A walk along the binding site of a mycobacterial TetR-type protein

One tryptophan sets this site apart: it is the only aromatic side chain on a target surface otherwise built mostly from leucines, isoleucines, valines and alanines, with a few charged and polar residues around them. The target is an HTH tetR-type domain-containing protein from Mycobacteriaceae, and the sequence shown may be only one domain of it. Proteins of this family are typically transcriptional regulators that bind DNA through a helix-turn-helix. The binder is a small helical protein of 64 residues. Every structure and every effect on binding described here was computed from models, and none has been tested in the laboratory.

Target sequence: MPNDDWLVGGDRRRAAADRIYDAATDLIAHEGINQLDIDRLATLVHCSRATVYRYVGGKNDIRNVVVKRAAARIADSVRSAVENLSGRERVVAAIILSVQRIRADPLGQLMISSIHGGTQEVAWLADSPLLAGVASDLTGLAGGDPHAARWVVRVVLSLMYWPAESEDVERLMVEKFVAPVFAE

Starting design: NSFLILFLIFYFSKLLKISLRDADEFVEFLVKNYGKDFANNIDLSDDKAIYELYKKFKKDKAKQ

The two are predicted to dock like this:
């Protein structure tokens, strides 16, 4: 009974659930946020439908967790990198890491590809008070000129939809042509 | 959670088949009426509850 010696404990159950959530993330990223086939998911992780249900639930339950995991994964990475920074250094890090982490995330990529090239949708997103609040929090610009956070949102969206030839060039552009307008 | 707000805007746009503008305004309504932590506590598996919240938003918006 070598493979049965390990019943699910706390760490083992979390690891199994994480494997299922990672596979579900990939399926959703390729097929759309509303498209999750439990049979295909079970096949990908080499288990039964019953095992999927037991560990993580049905497709709506899985989708809830997968979306929140993606948001948390990106947020934790960016926040931990910027929380001890200030001034221009924090502004640069917040912009560049937000772009990089969204771009690297399968659900982040789904989000980007879901916005059609119509400029009106991007324009509405650029003027979102909620996104300006996010930008203000991550950059440390809270309490200053409210247009500063709006500008940061526009810089992030610009890089998301019109990437430079490399991440190094994007960092150079932000360091040389965006960050200097903000206080040290 | 800061990035959850962004994901919710996109998620609601696709779920409710509405524009990003309407989804952004809906999320603003939720934050205003249920607090900043609403995003962390929302159950995205309960589509019916989300549709009911959206109906409340539309009624509230129509009165403004």
């Amino acid at each position: 009974m070598p493979n049965d010696d390990w019943l699910v404990g706390g760490d083992r159950r979390r690891a199994a659930a994480d494997r299922i959530y990672d596979a579900a993330t990939d399926l959703i990223a390729h097929e759309g946020i509303n498209q999750l086939d439990i049979d295909r998911l079970a096949t990908l992780v080499h288990c039964s439908r019953a095992t999927v249900y037991r560990y993580v639930g049905g497709k709506n339950d899985i989708r809830n967790v997968v979306v929140k995991r993606a948001a948390a994964r990106i947020a934790d990475s960016v926040r931990s990198a910027v929380e001890n920074l200030s001034g221009r250094e924090r502004v640069v890090a917040a912009i560049i890491l937000s772009v990089q982490r969204i771009r690297a995330d399968p659900l982040g990529q789904l989000m980007i590809s879901s916005i059609h090239g119509g400029t009106q949708e991007v324009a509405w997103l650029a003027d979102s008070p909620l996104l300006a609040g996010v930008a203000s929090d991550l950059t440390g610009l809270a309490g200053g000129d409210p247009h500063a956070a709006r500008w940061v949102v526009r810089v992030v969206l610009s890089l998301m939809y019109w990437p430079a030839e490399s991440e190094d060039v994007e960092r150079l552009m932000v360091e040389k042509f965006v960050a200097p307008v903000f206080a040290e | 959670n800061s990035f959850l707000i962004l994901f919710l805007i996109f998620y609601f746009s696709k779920l409710l088949k509405i524009s990003l503008r309407d989804a952004d305004e809906f999320v603003e309504f939720l934050v205003k009426n249920y607090g900043k932590d609403f995003a962390n506590n929302i159950d995205l598996s309960d589509d019916k509850a989300i549709y009911e919240l959206y109906k409340k938003f539309k009624k509230d918006k129509a009165k403004q």

The tryptophan is the target's Trp124, and in the starting model the binder's Arg21 lay against it. The binder's first helix ran along the greasy part of the site. Its Phe3 sat among the target's Ala71, Ile74, Ala75, Val78, Ser98, Ile102 and Leu138, its Phe7 among Ala70, Ala71, Ile74 and Leu107, and its Phe10 against Met111. The second helix carried Leu20, which met the target's Ile115 and Glu121, and Asp24, which hydrogen-bonded to Ser128. Farther along, a binder loop at Ile42, Leu44 and Ser45 made backbone hydrogen bonds to the target's Lys68, Asn64 and Asn60, and the binder's Asp47 formed a salt bridge with Arg63.

The first variant carried three mutations, F7L, F10L and E28L. It was predicted to bind far worse than the starting design, which therefore remained the best design so far. Phe7 and Phe10 had filled greasy surface on the target, while Glu28 had rested on Pro129 and Leu130. The model of the variant gave no reliable placement, so its new contacts are unknown. Losing two aromatic rings at once probably cost contact area, but the three mutations cannot be separated.

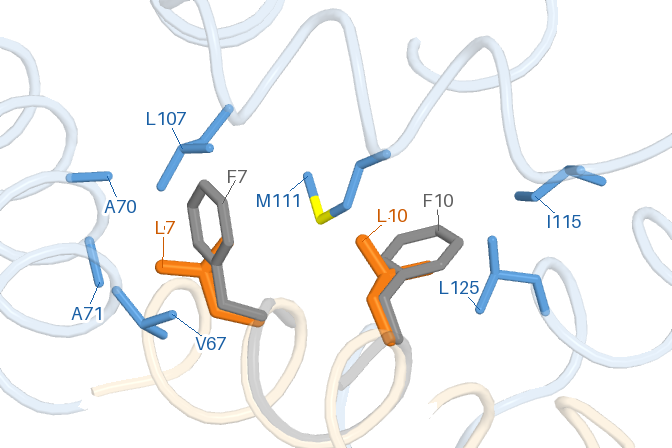
The binder mutations F7L and F10L laid onto the earlier pose, near the target's Ala70, Ala71, Leu107 and Met111, with the old side chains in gray, the new ones in orange and the target's residues in blue. Dashes in these pictures mark polar contacts in a single prediction; the text counts only contacts that most of the models share.

The next variant combined D43Q and D47F. Predicted affinity fell steeply, and the starting design was kept. Asp43 had made only marginal contact with the target's Asn64, whereas Asp47 had paired its negative charge with Arg63. Phenylalanine has no charge to offer that arginine, which may account for much of the loss, although the model could not place this variant dependably and D43Q was changed alongside.

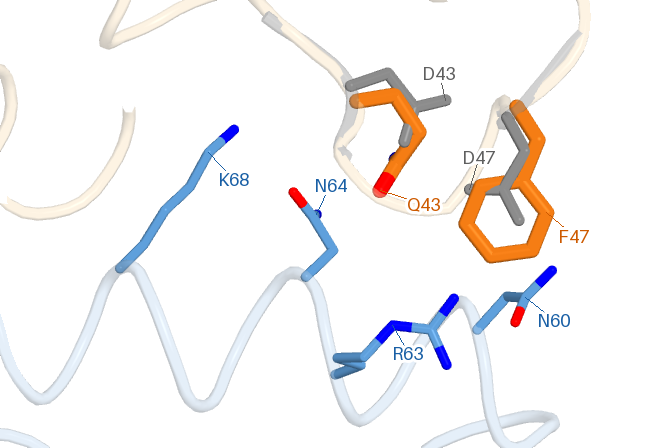
The binder mutations D47F and D43Q laid onto the earlier pose, near the target's Asn60, Arg63, Asn64 and Lys68.

N40Q was tried alone, and it was expected to be a weaker binder; the starting design still stood. Asn40 sat at the edge of the interface, just grazing the target's Lys68, and Gln40 did the same. The contacts do not explain the drop.

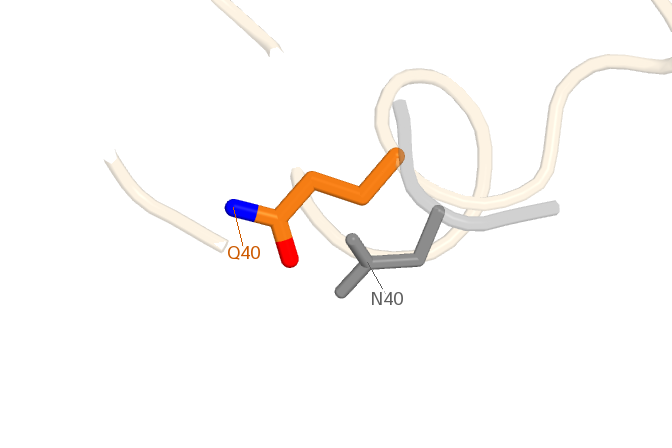
The binder mutation N40Q, with no target residue close enough to be drawn.

F10W, another single mutation, was predicted to improve binding, and this variant became the best design so far. Where Phe10 had touched only the target's Met111, Trp10 reached Ile33, Leu110, Met111 and Ile115 and added a hydrogen bond to Ser114. The likely reason is that tryptophan offers a larger aromatic surface and, unlike phenylalanine, can also hydrogen-bond.

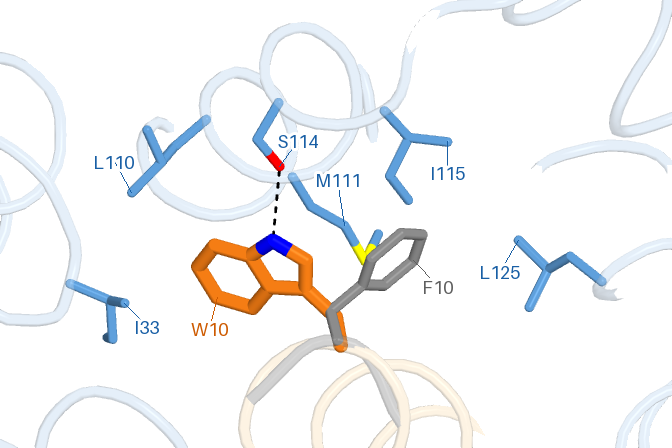
The binder mutation F10W among the target's Ile33, Leu110, Met111, Ser114 and Ile115.

On that background came R21M together with D24W, and the pair was computed to be strongly unfavorable. The design with Trp10 was retained. Arg21 had lain against the target's Trp124, and Asp24 had hydrogen-bonded to Ser128. Tryptophan cannot replace the carboxylate of aspartate, which may have mattered, but without a trustworthy pose for the variant the two mutations cannot be told apart.

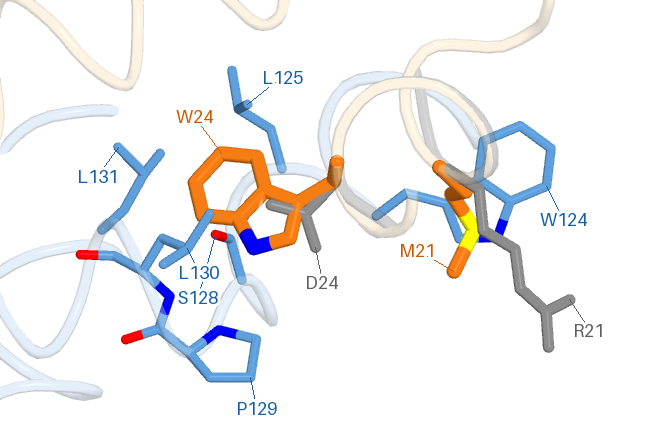
The binder mutations D24W and R21M laid onto the earlier pose, near the target's Trp124, Ser128, Pro129 and Leu130.

Three mutations followed together: K14Q, L20I and E28Q. This variant was predicted to bind better and was carried forward as the best design so far. Gln14 kept the contact with the target's Ile33 and the backbone hydrogen bond to Asn34, and Gln28 stayed on Pro129 and Leu130. Ile20 held on to Ile115 and Glu121, including the backbone hydrogen bond to Glu121, and also met Trp124 and Leu125. That extra greasy contact may have helped, though the gain belongs to the trio as a whole.

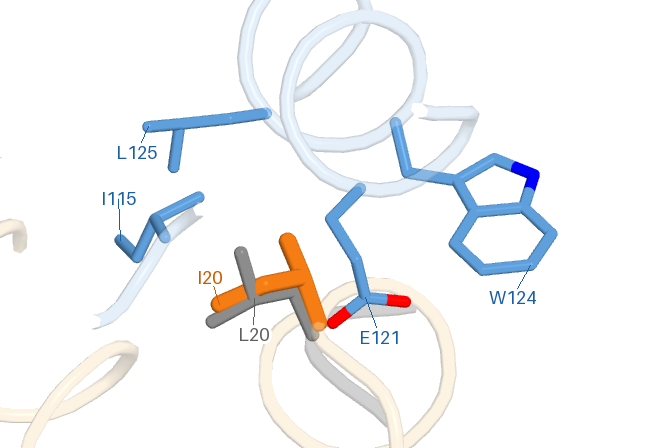
The binder mutation L20I beside the target's Ile115, Glu121, Trp124 and Leu125.

W10F then put phenylalanine back at position 10, leaving everything else in place. It was predicted to impair binding, so Trp10 stayed. Phe10 still touched the target's Ile33, Leu110, Met111 and Ser114, but the contact with Ile115 and the hydrogen bond to Ser114 were gone. Elsewhere, the binder's Leu6 lost Leu125, Ser19 lost Trp124, and Ile20 lost its backbone hydrogen bond to Glu121. Taken with F10W, this single change suggests that the larger, hydrogen-bonding ring is what position 10 favors.

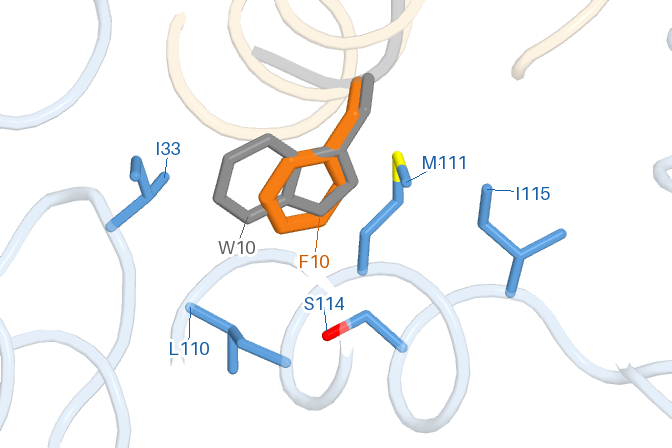
The binder mutation W10F among the target's Ile33, Leu110, Met111, Ser114 and Ile115.

I20H and N40R were introduced together, and predicted affinity dropped by a wide margin; the best design so far was unchanged. Ile20 had been surrounded by the target's Ile115, Glu121, Trp124 and Leu125, while Asn40 had only skimmed Lys68. Histidine is more polar than isoleucine and probably suits that largely greasy setting less well. No dependable pose emerged, however, and N40R may have contributed.

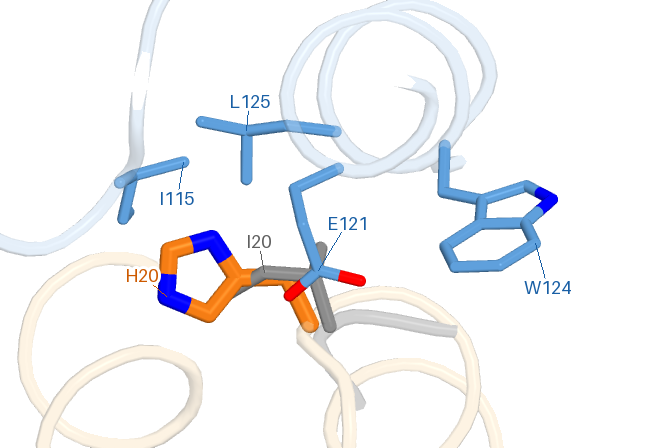
The binder mutation I20H laid onto the earlier pose, near the target's Ile115, Glu121, Trp124 and Leu125.

The next pair was D24R and L44T. It was expected to be a much weaker binder, and the earlier design was kept. Asp24 had hydrogen-bonded to the target's Ser128, and Leu44 had rested on Asn64, Val67 and Lys68 while its backbone hydrogen-bonded to Asn64. Threonine is smaller and more polar than leucine, so greasy contact was probably lost there. How much each mutation cost is unknown, since the variant could not be placed with any certainty.

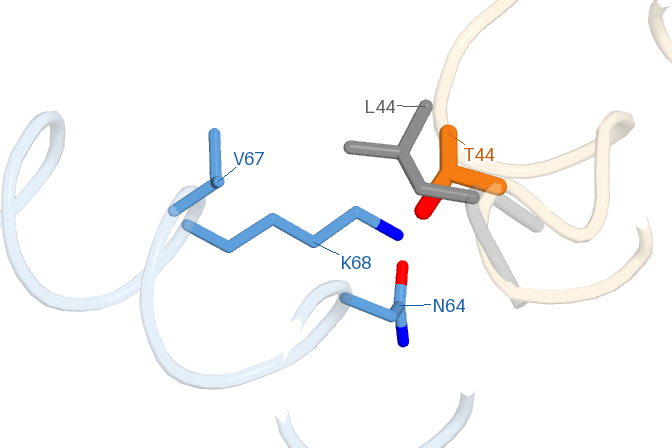
The binder mutation L44T laid onto the earlier pose, near the target's Asn64, Val67 and Lys68.

Y11M was paired with S45E, and the variant was predicted to bind worse, leaving the best design so far as it was. Tyr11 had touched the target's Ile33 and Val67; Met11 touched Arg63 and Val67. Glu45 brought a negative charge close to the target's Asp61, a likely source of repulsion, and the backbone hydrogen bond from position 45 to Asn60 disappeared. The binder's Ile42 also lost its backbone hydrogen bond to Lys68, Leu44 lost Val67, and Trp10 kept contact with Ser114 but not the hydrogen bond. The two mutations share the blame.

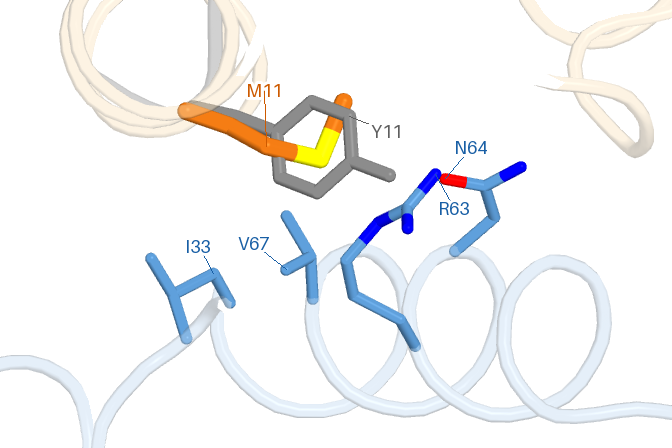
The binder mutation Y11M near the target's Ile33, Arg63, Asn64 and Val67.

S2L and S45R came next. Predicted affinity fell again, and neither mutation was adopted. On paper both gained contacts: Leu2 reached the target's Arg79, Val134, Asp137 and Leu138, where Ser2 had met only Val134, and Arg45 formed a salt bridge with Asp61. Yet the backbone hydrogen bonds from position 45 to Asn60 and from Ile42 to Lys68 were lost, as were Leu44's contacts with Asn64 and Val67. Perhaps a large side chain at position 45 disturbs this loop, whatever its charge.

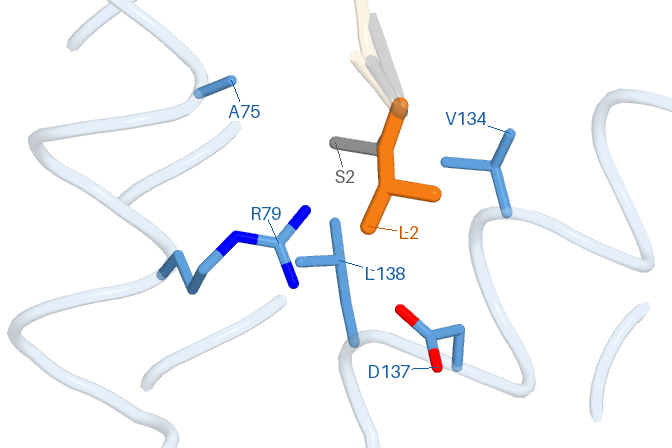
The binder mutation S2L near the target's Ala75, Arg79, Val134, Asp137 and Leu138.

D24F tested position 24 by itself and was computed to be strongly unfavorable, so Asp24 remained. Phe24 touched the target's Ser128 and Leu130, but the hydrogen bond to Ser128 was gone. Contacts also vanished between the binder's Leu6 and Leu125, Trp10 and Ile115, and Ser19 and Trp124. Greasy contact apparently did not make up for the lost polar one.

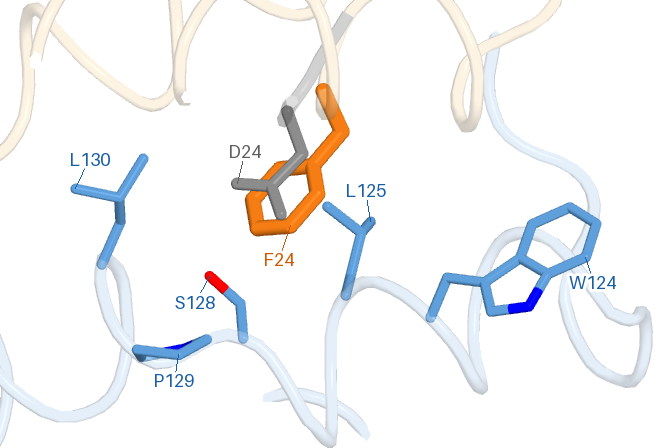
The binder mutation D24F near the target's Trp124, Ser128, Pro129 and Leu130.

Y11F was combined with K63A, and this variant was expected to be a stronger binder; it became the best design so far. Phe11 kept an aromatic ring on the target's Ile33 and touched Arg63 in place of Val67. Position 63 had no lasting contact with the target before or after. Leu44 gained a backbone hydrogen bond to Arg63 but lost Lys68, and Ser45 lost its contact with Asp61. The tyrosine's hydroxyl may be dispensable here, but the contacts do not show which mutation produced the gain.

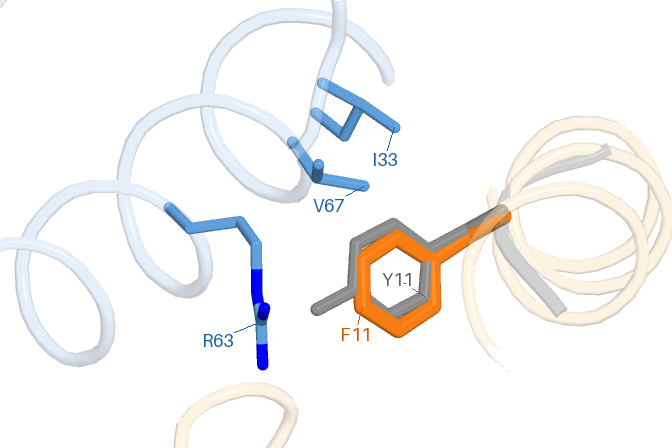
The binder mutation Y11F near the target's Ile33, Arg63 and Val67.

Another triple, F7W, L15A and I20Y, was predicted to bind far worse, and the best design so far was left alone. Phe7 had been enclosed by the target's Ala70, Ala71, Ile74, Leu107 and Met111, Leu15 had brushed Asn34 and Arg63, and Ile20 had lain among Ile115, Glu121, Trp124 and Leu125. Tryptophan and tyrosine are both bulkier than the residues they replaced and may not have fitted. With no credible pose, that remains a guess, and no single mutation can be held responsible.

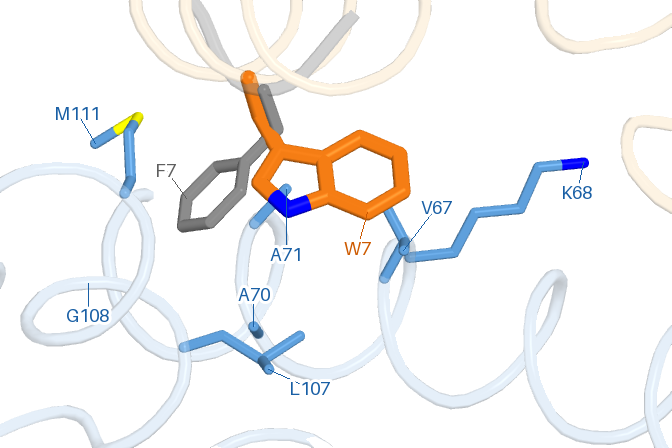
The binder mutation F7W laid onto the earlier pose, near the target's Ala70, Ala71, Leu107, Gly108 and Met111.

R21Y, made alone, was likewise predicted to impair binding severely, and Arg21 was kept. Arg21 had lain against the target's Trp124. Tyrosine removes the positive charge, but the model offered no clear pose, and one lost contact does not explain so large a fall.

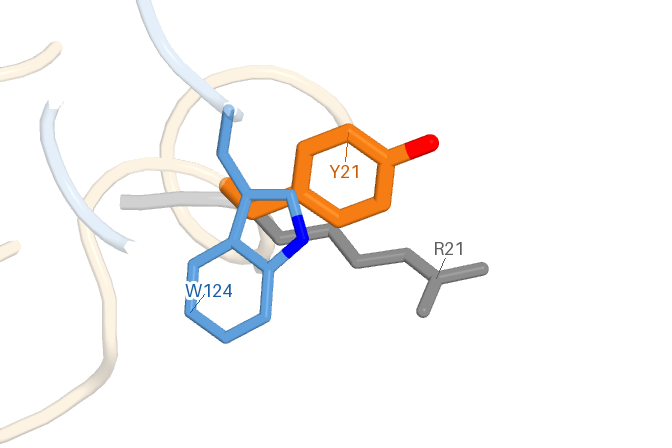
The binder mutation R21Y laid onto the earlier pose, near the target's Trp124.

The overall best was therefore the variant that added Y11F and K63A to F10W, K14Q, L20I and E28Q. It was predicted to bind far better than the starting design.

Final design: NSFLILFLIWFFSQLLKISIRDADEFVQFLVKNYGKDFANNIDLSDDKAIYELYKKFKKDKAAQ

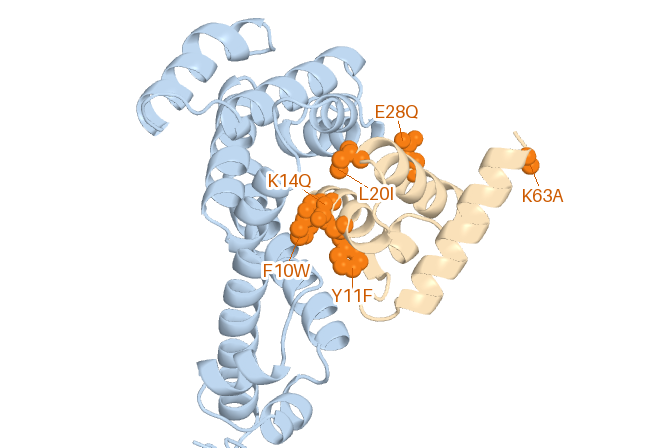
The whole final complex, with the target in pale blue, the binder in pale orange and the side chains that differ from the start shown as orange spheres.

What this target wants, as far as the predictions go, is a greasy, aromatic first helix. They most clearly favor tryptophan at position 10, where it covers Ile33, Leu110, Met111 and Ile115 and hydrogen-bonds to Ser114; exchanging it for phenylalanine was unfavorable on its own. Phenylalanine at position 7 appears to suit the pocket around Ala71 and Leu107, since variants with leucine or tryptophan there did much worse, though always alongside other mutations. Phe3 fills a neighboring greasy pocket in the model but was never varied. At position 11 an aromatic ring looks preferable to methionine, again only from combined changes.

On the second helix, the predictions favor keeping Asp24 for its hydrogen bond to Ser128: phenylalanine failed there alone, and tryptophan and arginine failed in combinations. Arg21 against Trp124 also seems worth keeping, although the reason is unclear. Position 20 seems to want a compact greasy residue such as isoleucine rather than histidine or tyrosine, and glutamine was tolerated at positions 14 and 28, with the doubt that comes from mutations made together.

In the loop, a small serine at position 45 is the safer choice, because both glutamate and arginine there coincided with lost backbone hydrogen bonds. Leu44 and the negatively charged Asp47, facing Arg63, are best left in place, and so is Asn40, even though its contacts do not show why. Above all, the predictions advise against trading a specific polar contact for mere bulk, and against judging a mutation by the contacts it gains without checking what is lost nearby.